Shaping a nanobody against an Achromobacter Imm8 family immunity protein

The site on this Imm8 family immunity protein from Achromobacter posed a mixed chemical problem: aromatic and aliphatic side chains lay among acids and arginines, many on loops. A binder had to cover nonpolar surface while compensating the polar groups it stripped of water.

Target sequence: MKVLALKYLGFGNESLNSFAPDHPKNFCLWLDLSIGFLDEDDGDFFQVGICTPTWLAHQVSIRQVVVPRNLLIVEEFCFDVIKKKIEEIIMQSARDSGAESMAALSRYFSWEFDI

Starting nanobody: QVQLQESGGGLVQPGGSLRLSCAASGSTAIIYQMGWYRQAPGKQREQVATIQSGGSTNYADSVKGRFTISRDNAKNTVYLQMNSLKPEDTAVYYCNAKLEISPFRRGRSWGQGTQVTVSS

Folding the sequences together gives this model.
């Protein structure tokens, strides 16, 4: 079985405070990921949104119905908790082939080649 | 739904210049970043330059001072001016757009690529 690894995790813009939202219980933050096999230098690009129930409830109150994709819902911002969950999802998404592994990851993360 | 069309690639001598263009069309999504990536044979695709909707730019160290990214919002087009070209700039150059489909859904769109060859 091949081993998937997180090659890169980014917080969009590069400010020192980009890793801590102004309102830790009311936000939506999109992370950039690169994920590939442990023994390879290459990875595919993915994105995942991290949001809170308070933020999402506000979106629902405005729109009545939302159809979100590729969101992880957390009560409060905590980088270590978020990263640990992302790594767990990556580990459980490993398959026998690269194509199957990228497809499995796409159930959770927005894959660069997904339409 | 966003389609990206690159142009401006070709063969050029070292020290020469090229200007790449990428026109975006057919979109209901908000494009919040456009940029250029490149891939040489047997190598990883790398970011070359990006421009945010607010105008902020970012460049790879290997191209700083030689390449300039710019945007024409009226034409929904991004440009890469490449000066002082070197053989190591030889690659297929891809346009990329980051899309906000909704506040809770993001995506990317890629162009088909344009070949840049720097050779004497």
């Amino acid at each position: 079985m091949k081993v998937l690894a997180l090659k890169y995790l980014g917080f969009g813009n590069e400010s020192l405070n980009s890793f801590a939202p102004d309102h830790p219980k009311n936000f939506c933050l999109w992370l950039d990921l690169s994920i590939g096999f442990l023994d390879e230098d290459d990875g595919d690009f993915f994105q995942v949104g991290i949001c809170t129930p308070t933020w999402l409830a506000h979106q629902v109150s405005i729109r009545q119905v939302v159809v979100p994709r590729n969101l992880l819902i957390v009560e409060e911002f905590c980088f270590d908790v978020i990263k640990k969950k992302i790594e767990e999802i990556i580990m459980q998404s490993a398959r026998d082939s690269g194509a199957e592994s990228m497809a499995a990851l796409s159930r959770y993360f927005s894959w660069e080649f997904d339409i | 739904q966003v389609q990206l069309q690159e142009s401006g690639g070709g063969l050029v001598q070292p020290g020469g210049s090229l200007r790449l263009s990428c026109a975006a069309s057919g979109s209901t999504a908000i494009i919040y970043q456009m940029g250029w990536y490149r891939q040489a044979p047997g190598k990883q695709r790398e970011q070359v330059a990006t421009i945010q909707s607010g105008g902020s730019t970012n460049y790879a160290d290997s191209v700083k001072g030689r390449f300039t990214i710019s945007r024409d919002n009226a034409k929904n087009t991004v440009y890469l001016q490449m000066n002082s070209l070197k053989p190591e700039d030889t690659a297929v150059y891809y346009c990329n757009a980051k899309l906000e489909i909704s506040p809770f859904r993001r995506g990317r769109s890629w162009g088909q690529g344009t070949q840049v060859t720097v050779s004497s």

All structures and binding effects described here came from calculation, not experiment. Numbering runs sequentially along each chain rather than by an antibody scheme, and residues are the nanobody's unless marked as the target's. Each mutant was made from, and compared with, the incumbent, the best design up to that point.

1. The substitutions p.Arg105Met and p.Arg106Glu altered CDR3, where Arg105 lay against the like-charged target Arg69, and Arg106 rested on target Trp30 and made a backbone hydrogen bond to target Ser110. The pair was predicted to destabilize the complex severely. No reliable binding geometry emerged, so the charge reversal at 106 was only a suspect.

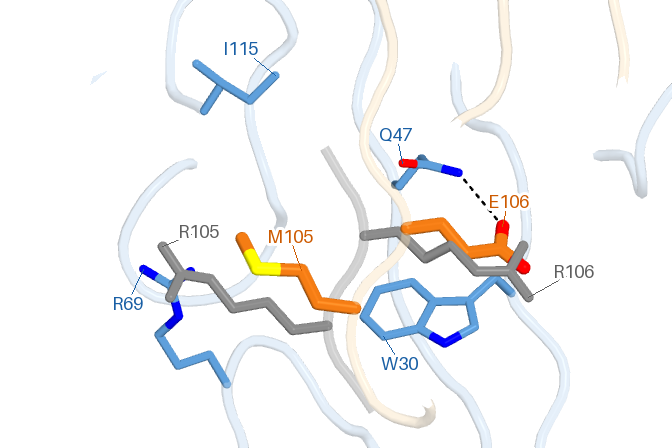
Substitutions p.Arg105Met and p.Arg106Glu near target Trp30 and Arg69, with old side chains gray, new ones orange and target residues blue. Dashes in these pictures mark polar contacts in a single prediction; the description keeps to bonds found in a majority of the models.

2. Neither residue replaced by p.Asn58Leu (CDR2) and p.Ser102Asp (CDR3) had a persistent target contact. This mutant was predicted to boost binding and became the incumbent. Leu58 settled against target Asn13 while Asp102 found no steady partner, suggesting a gain from packing, although the substitutions were not tested separately.

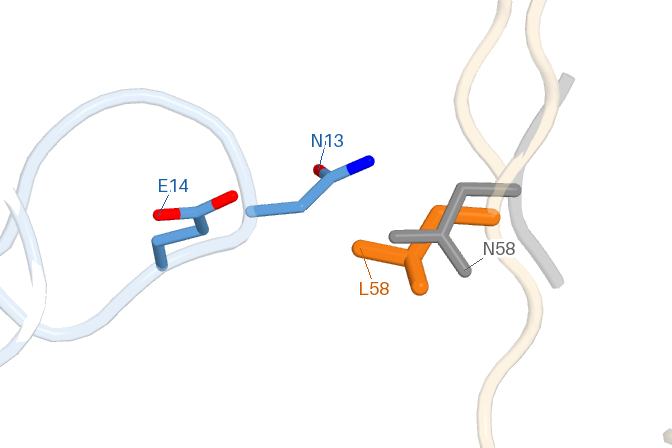
Substitution p.Asn58Leu beside target Asn13 and Glu14.

3. With p.Arg106Ser and p.Gly107Asn, the arginine on target Trp30 was replaced along with a glycine that grazed target Gln47 and Ser110. The combination was expected to reduce affinity sharply. The nanobody could not be placed with confidence; serine may have been too short to cover the indole ring.

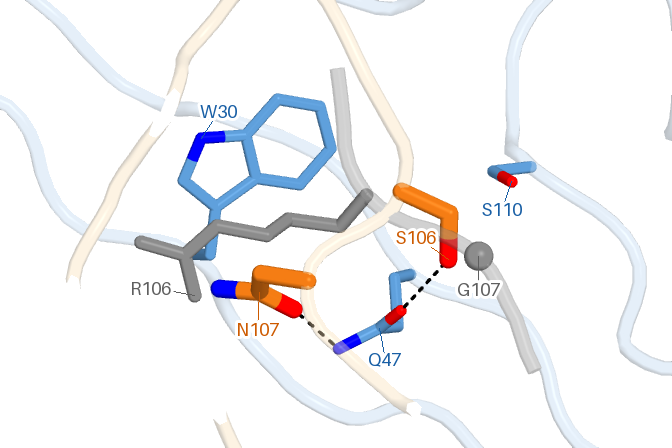
Substitutions p.Arg106Ser and p.Gly107Asn with target Trp30, Gln47 and Ser110.

4. The substitutions p.Arg105Tyr, p.Arg106His and p.Gly107Arg changed the arginines on target Arg69 and Trp30 and the glycine near target Gln47. Together they were predicted to stabilize the complex, and all were carried forward. Tyr105 lay against target Arg69, His106 kept its predecessor's contacts and added a hydrogen bond to target Trp30, and Arg107 hydrogen-bonded to the backbone of target Asp114. The new bonds plausibly helped, as might moving positive charge toward the target's acidic C-terminus.

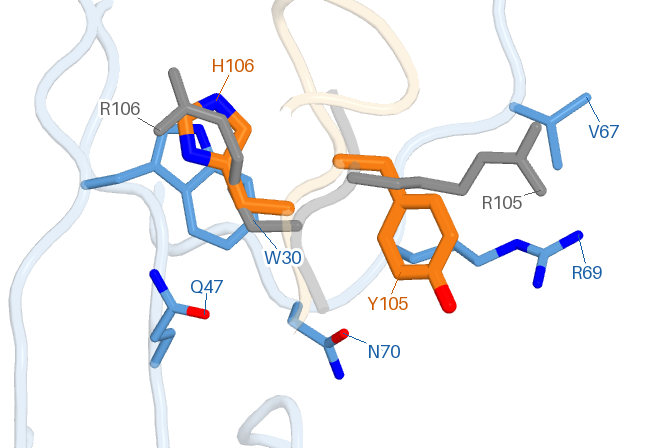
Substitutions p.Arg105Tyr and p.Arg106His with target Trp30, Arg69 and Asn70.

5. The residues replaced by p.Tyr105Arg, p.His106Arg and p.Arg108Ser had touched target Arg69, Trp30 and Phe45, respectively. The mutant was predicted to be highly deleterious. Arg106 met target Trp30 without hydrogen bonding, and Arg105 and Ser108 made only glancing contacts. The nanobody shifted, taking framework Tyr37 off target Phe45 and Gln44 off target Asp41 and Asp42, which suggested that CDR3 helped position the framework.

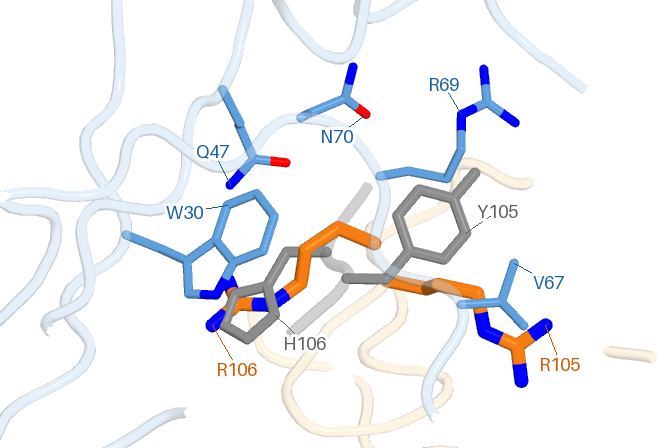
Substitutions p.Tyr105Arg and p.His106Arg with target Trp30, Val67 and Arg69.

6. In p.Tyr105Ser with p.Arg107Ile, the outgoing residues had engaged target Arg69 and the backbone of target Asp114. The change was predicted to diminish binding greatly. Both replacements merely brushed the target, and Trp110 left target Phe113. A new salt bridge from Arg108 to target Asp32 apparently could not compensate.

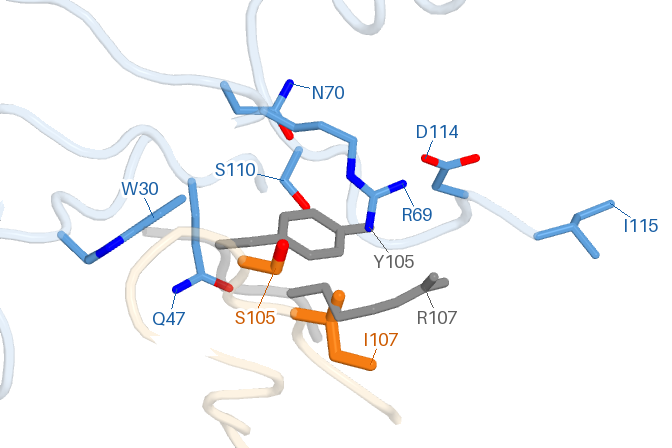
Substitutions p.Tyr105Ser and p.Arg107Ile with target Arg69, Ser110 and Asp114.

7. The pair p.Leu58Gly and p.Phe104Met replaced the leucine on target Asn13 and a ring nestled among target Trp55, Arg63, Val66 and Pro68. It was expected to reduce affinity. Gly58 lost contact, whereas Met104 touched target Trp55, Leu56, Gln59, Val66, Pro68 and Leu71 and formed a main-chain hydrogen bond with target Arg69. Those contacts did not explain a decline; losing Leu58 or immobilizing a flexible methionine might have.

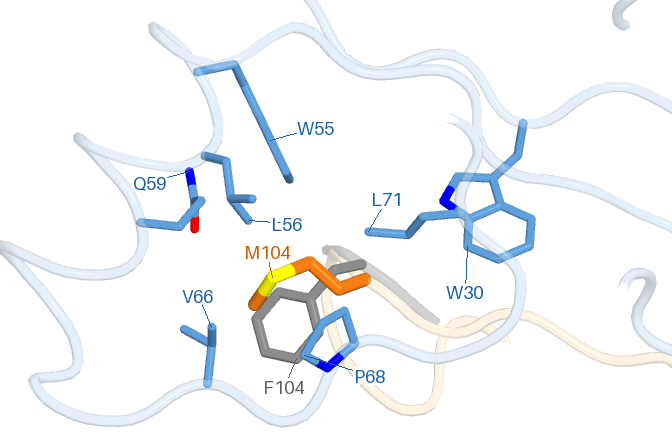
Substitution p.Phe104Met among target Trp55, Leu56, Gln59, Val66, Pro68 and Leu71.

8. Next, p.Tyr105His and p.His106Arg exchanged the rings lying on target Arg69 and Trp30. This was predicted to be deleterious. Both positions stayed in contact, but the hydrogen bond to target Trp30 vanished, Arg107 approached the like-charged target Arg69, and Arg45 left target Phe45. Any of these could have contributed.

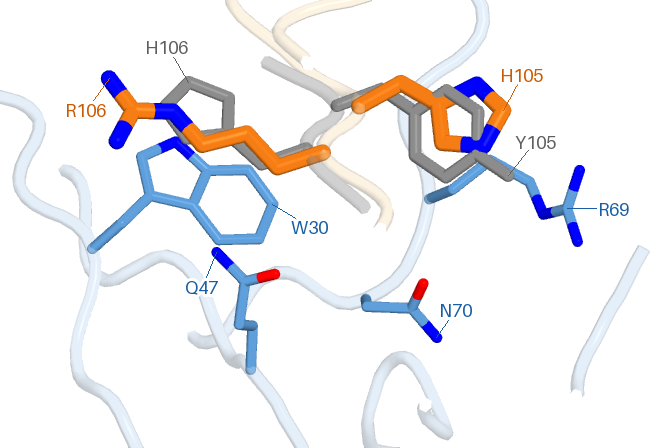
Substitutions p.Tyr105His and p.His106Arg with target Trp30 and Arg69.

9. Lys98 formed a salt bridge with target Asp32, and Arg107 bonded to the backbone of target Asp114. Replacing them through p.Lys98Ile and p.Arg107Leu was predicted to destabilize the complex greatly. No dependable arrangement was found, perhaps because hydrocarbon side chains could satisfy neither polar partner.

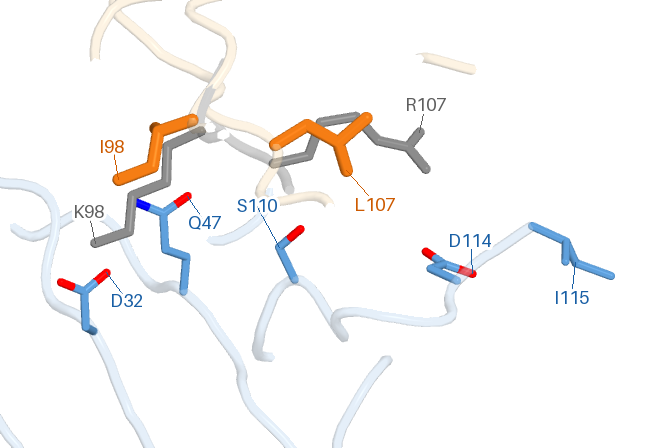
Substitutions p.Lys98Ile and p.Arg107Leu with target Asp32 and Asp114.

10. The substitutions p.Phe104Gly and p.Tyr105Ser removed adjacent rings, one from the patch around target Trp55 and one from target Arg69. They were predicted to diminish binding drastically. The binding mode was uncertain; shedding both rings at once may have left this stretch without an anchor.

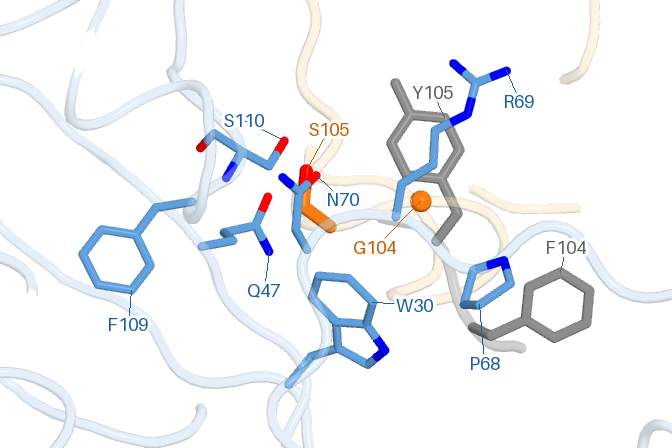
Substitutions p.Phe104Gly and p.Tyr105Ser, overlaid on the incumbent's pose, with target Trp30, Pro68 and Arg69.

11. The partners of target Asp32 and Asp114 changed again with p.Lys98Leu and p.Arg107Gly. This mutant was expected to reduce affinity steeply, and it gave no trustworthy geometry. Because earlier incumbents had tolerated Gly107, losing the Lys98 salt bridge seemed the likelier cause.

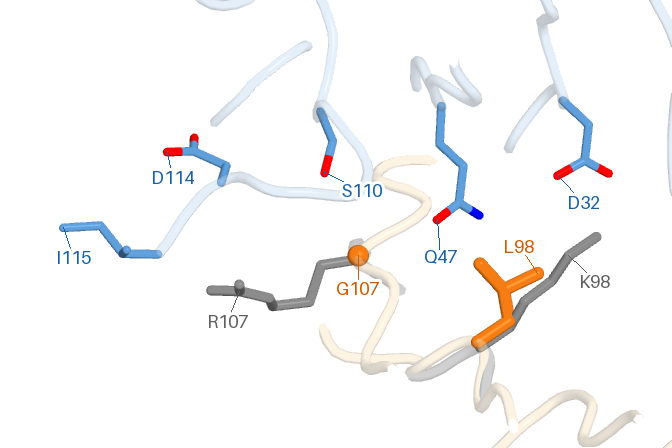
Substitutions p.Lys98Leu and p.Arg107Gly, overlaid on the incumbent's pose, with target Asp32 and Asp114.

12. Combining p.Leu58Ser with p.His106Arg altered the residues on target Asn13 and Trp30. The result was predicted to destabilize the complex. Ser58 scarcely reached its partner, and although Arg106 still lay on target Trp30, the hydrogen bonds to that residue from position 106 and the Pro103 backbone disappeared. Poorer packing and lost bonds may both have mattered.

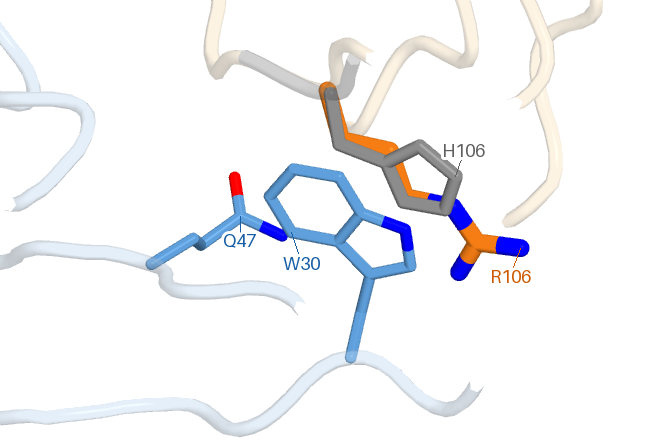
Substitution p.His106Arg with target Trp30 and Gln47.

13. In p.Ser56Gly with p.Phe104Lys, the serine had only skimmed target Asn13, while the phenylalanine had occupied the target Trp55 patch. The pair was predicted to be strongly deleterious. No convincing placement emerged, possibly because a charged amine was costly to bury on that largely nonpolar surface.

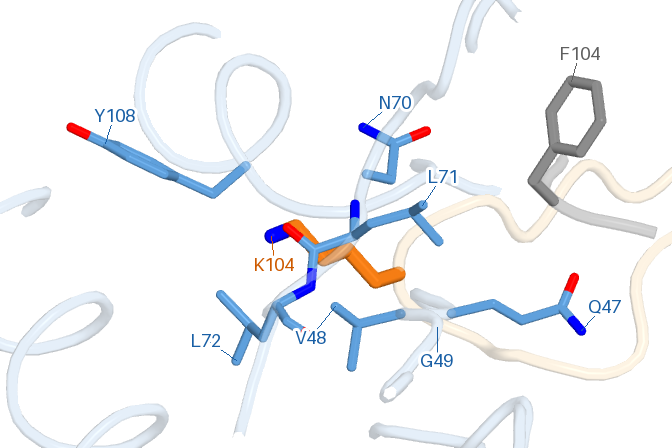
Substitution p.Phe104Lys, overlaid on the incumbent's pose, with target Gln47, Asn70 and Leu71.

14. The substitutions p.Phe104Arg and p.His106Ser replaced the rings against target Trp55 and Trp30. They were predicted to diminish binding severely, and the geometry remained unresolved. A positive charge near target Arg63, the loss of histidine's contacts, or both could have been responsible.

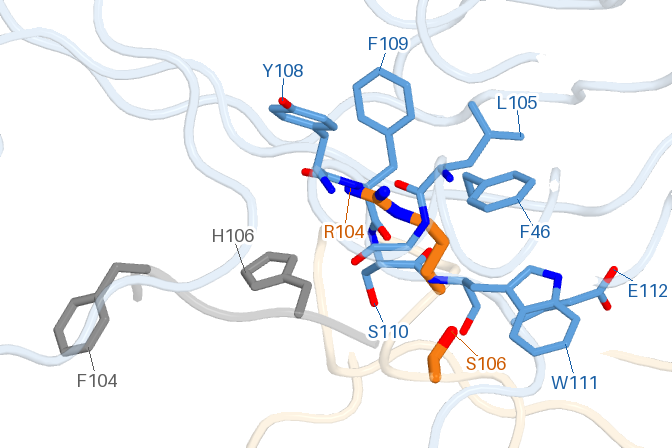
Substitutions p.Phe104Arg and p.His106Ser, overlaid on the incumbent's pose, with target Tyr108, Phe109 and Ser110.

15. With p.Gln52Glu and p.Phe104Gly, a CDR2 glutamine that lightly touched target Gly12 and Asn13 was replaced along with the ring on target Trp55, Arg63, Val66 and Pro68. This mutant was expected to enhance affinity and became the incumbent. Glu52 made no lasting contact, but Gly104 formed backbone-to-backbone hydrogen bonds with target Arg69 and Asn70. Asp102 now lay against target Val66 and Val67 and hydrogen-bonded to the latter's backbone. Glycine probably let the loop settle closer; unlike mutant 10, this one retained Tyr105, though a role for Glu52 could not be excluded.

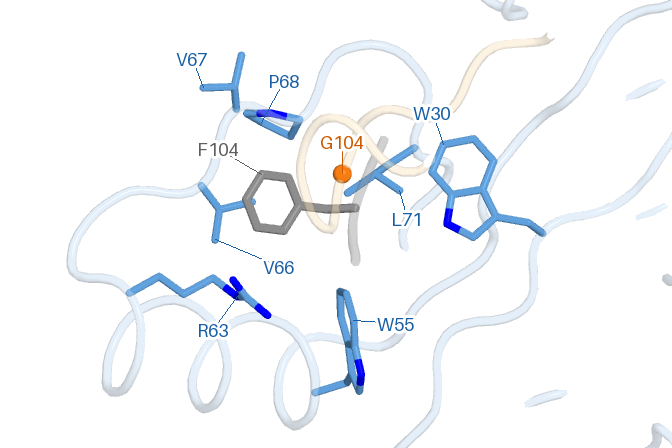
Substitution p.Phe104Gly with target Trp55, Arg63, Val66, Val67 and Pro68.

16. The pair p.Lys98Arg and p.Asp102Asn altered the lysine bridging to target Asp32 and the aspartate on target Val66 and Val67. It was predicted to be highly deleterious. Arg98 kept the salt bridge, but Asn102 hardly met target Val67, and contacts were lost between Pro103 and target Trp55, Gly104 and target Asn70, and Arg107 and target Ile115. Aspartate may have braced the loop, or the bulkier Arg98 may have displaced it.

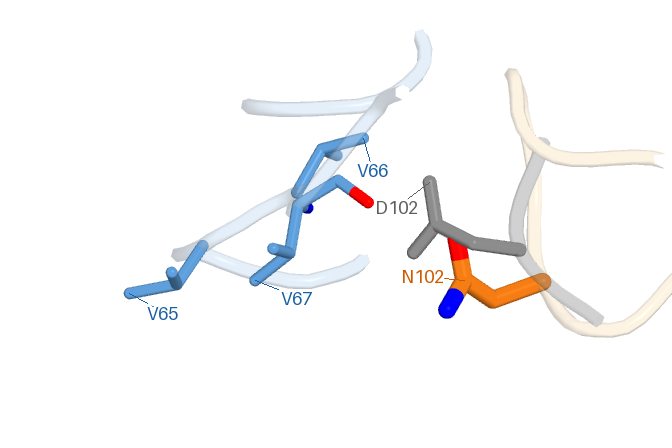
Substitution p.Asp102Asn beside target Val65, Val66 and Val67.

17. The substitutions p.Pro103Val and p.Arg107His changed a proline on target Trp55 and Arg63 and an arginine bonded to the backbones of target Asp114 and Ile115. They were predicted to diminish binding. Val103 additionally reached target Gln59 and Val66, while His107 held only target Asp114. The extra packing perhaps failed to repay the loss of proline's rigidity or arginine's reach.

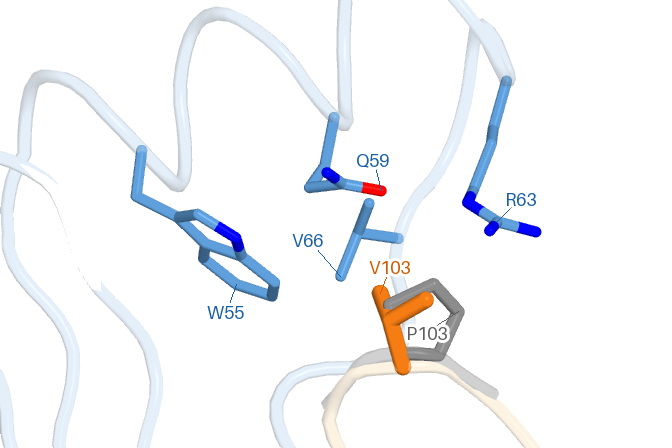
Substitution p.Pro103Val with target Trp55, Gln59, Arg63 and Val66.

The best design was mutant 15, whose interface was modelled with confidence. Relative to the start it carried p.Gln52Glu, p.Asn58Leu, p.Ser102Asp, p.Phe104Gly, p.Arg105Tyr, p.Arg106His and p.Gly107Arg, which together were expected to enhance affinity greatly.

Final nanobody: QVQLQESGGGLVQPGGSLRLSCAASGSTAIIYQMGWYRQAPGKQREQVATIESGGSTLYADSVKGRFTISRDNAKNTVYLQMNSLKPEDTAVYYCNAKLEIDPGYHRRSWGQGTQVTVSS

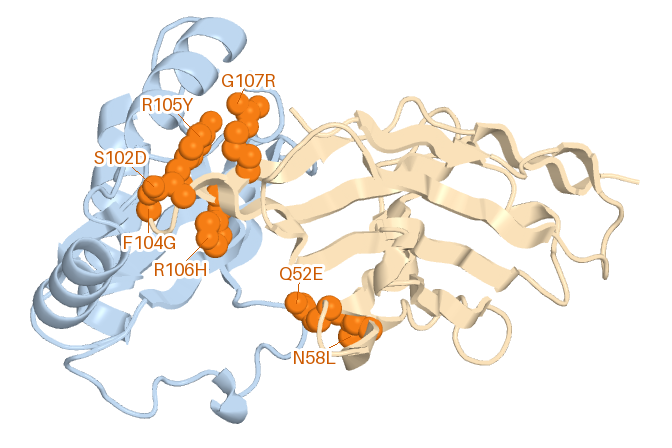
The final complex, with the target pale blue, the nanobody pale orange and side chains that differ from the start as orange spheres.

Against this target, the predictions favored a CDR3 that hydrogen-bonded to exposed backbone: aspartate at 102 for target Val67, glycine at 104 for target Arg69 and Asn70, and a long arginine at 107 for the target's C-terminus. Between these, they favored proline at 103 on target Trp55, tyrosine at 105 on target Arg69, and histidine at 106 to both cover and hydrogen-bond target Trp30. Basic Lys98 and Arg108 paired with target Asp32, Leu58 covered target Asn13, and framework Tyr37, Arg45 and Trp110 gathered around target Phe45.

The predictions disfavored aliphatic residues at 98 or 107, positive charge at 104, serine at 105 or 106, and Asn102 combined with Arg98. Since every mutant carried several substitutions, these preferences were inferences tied to their context, best applied to the loop as a whole.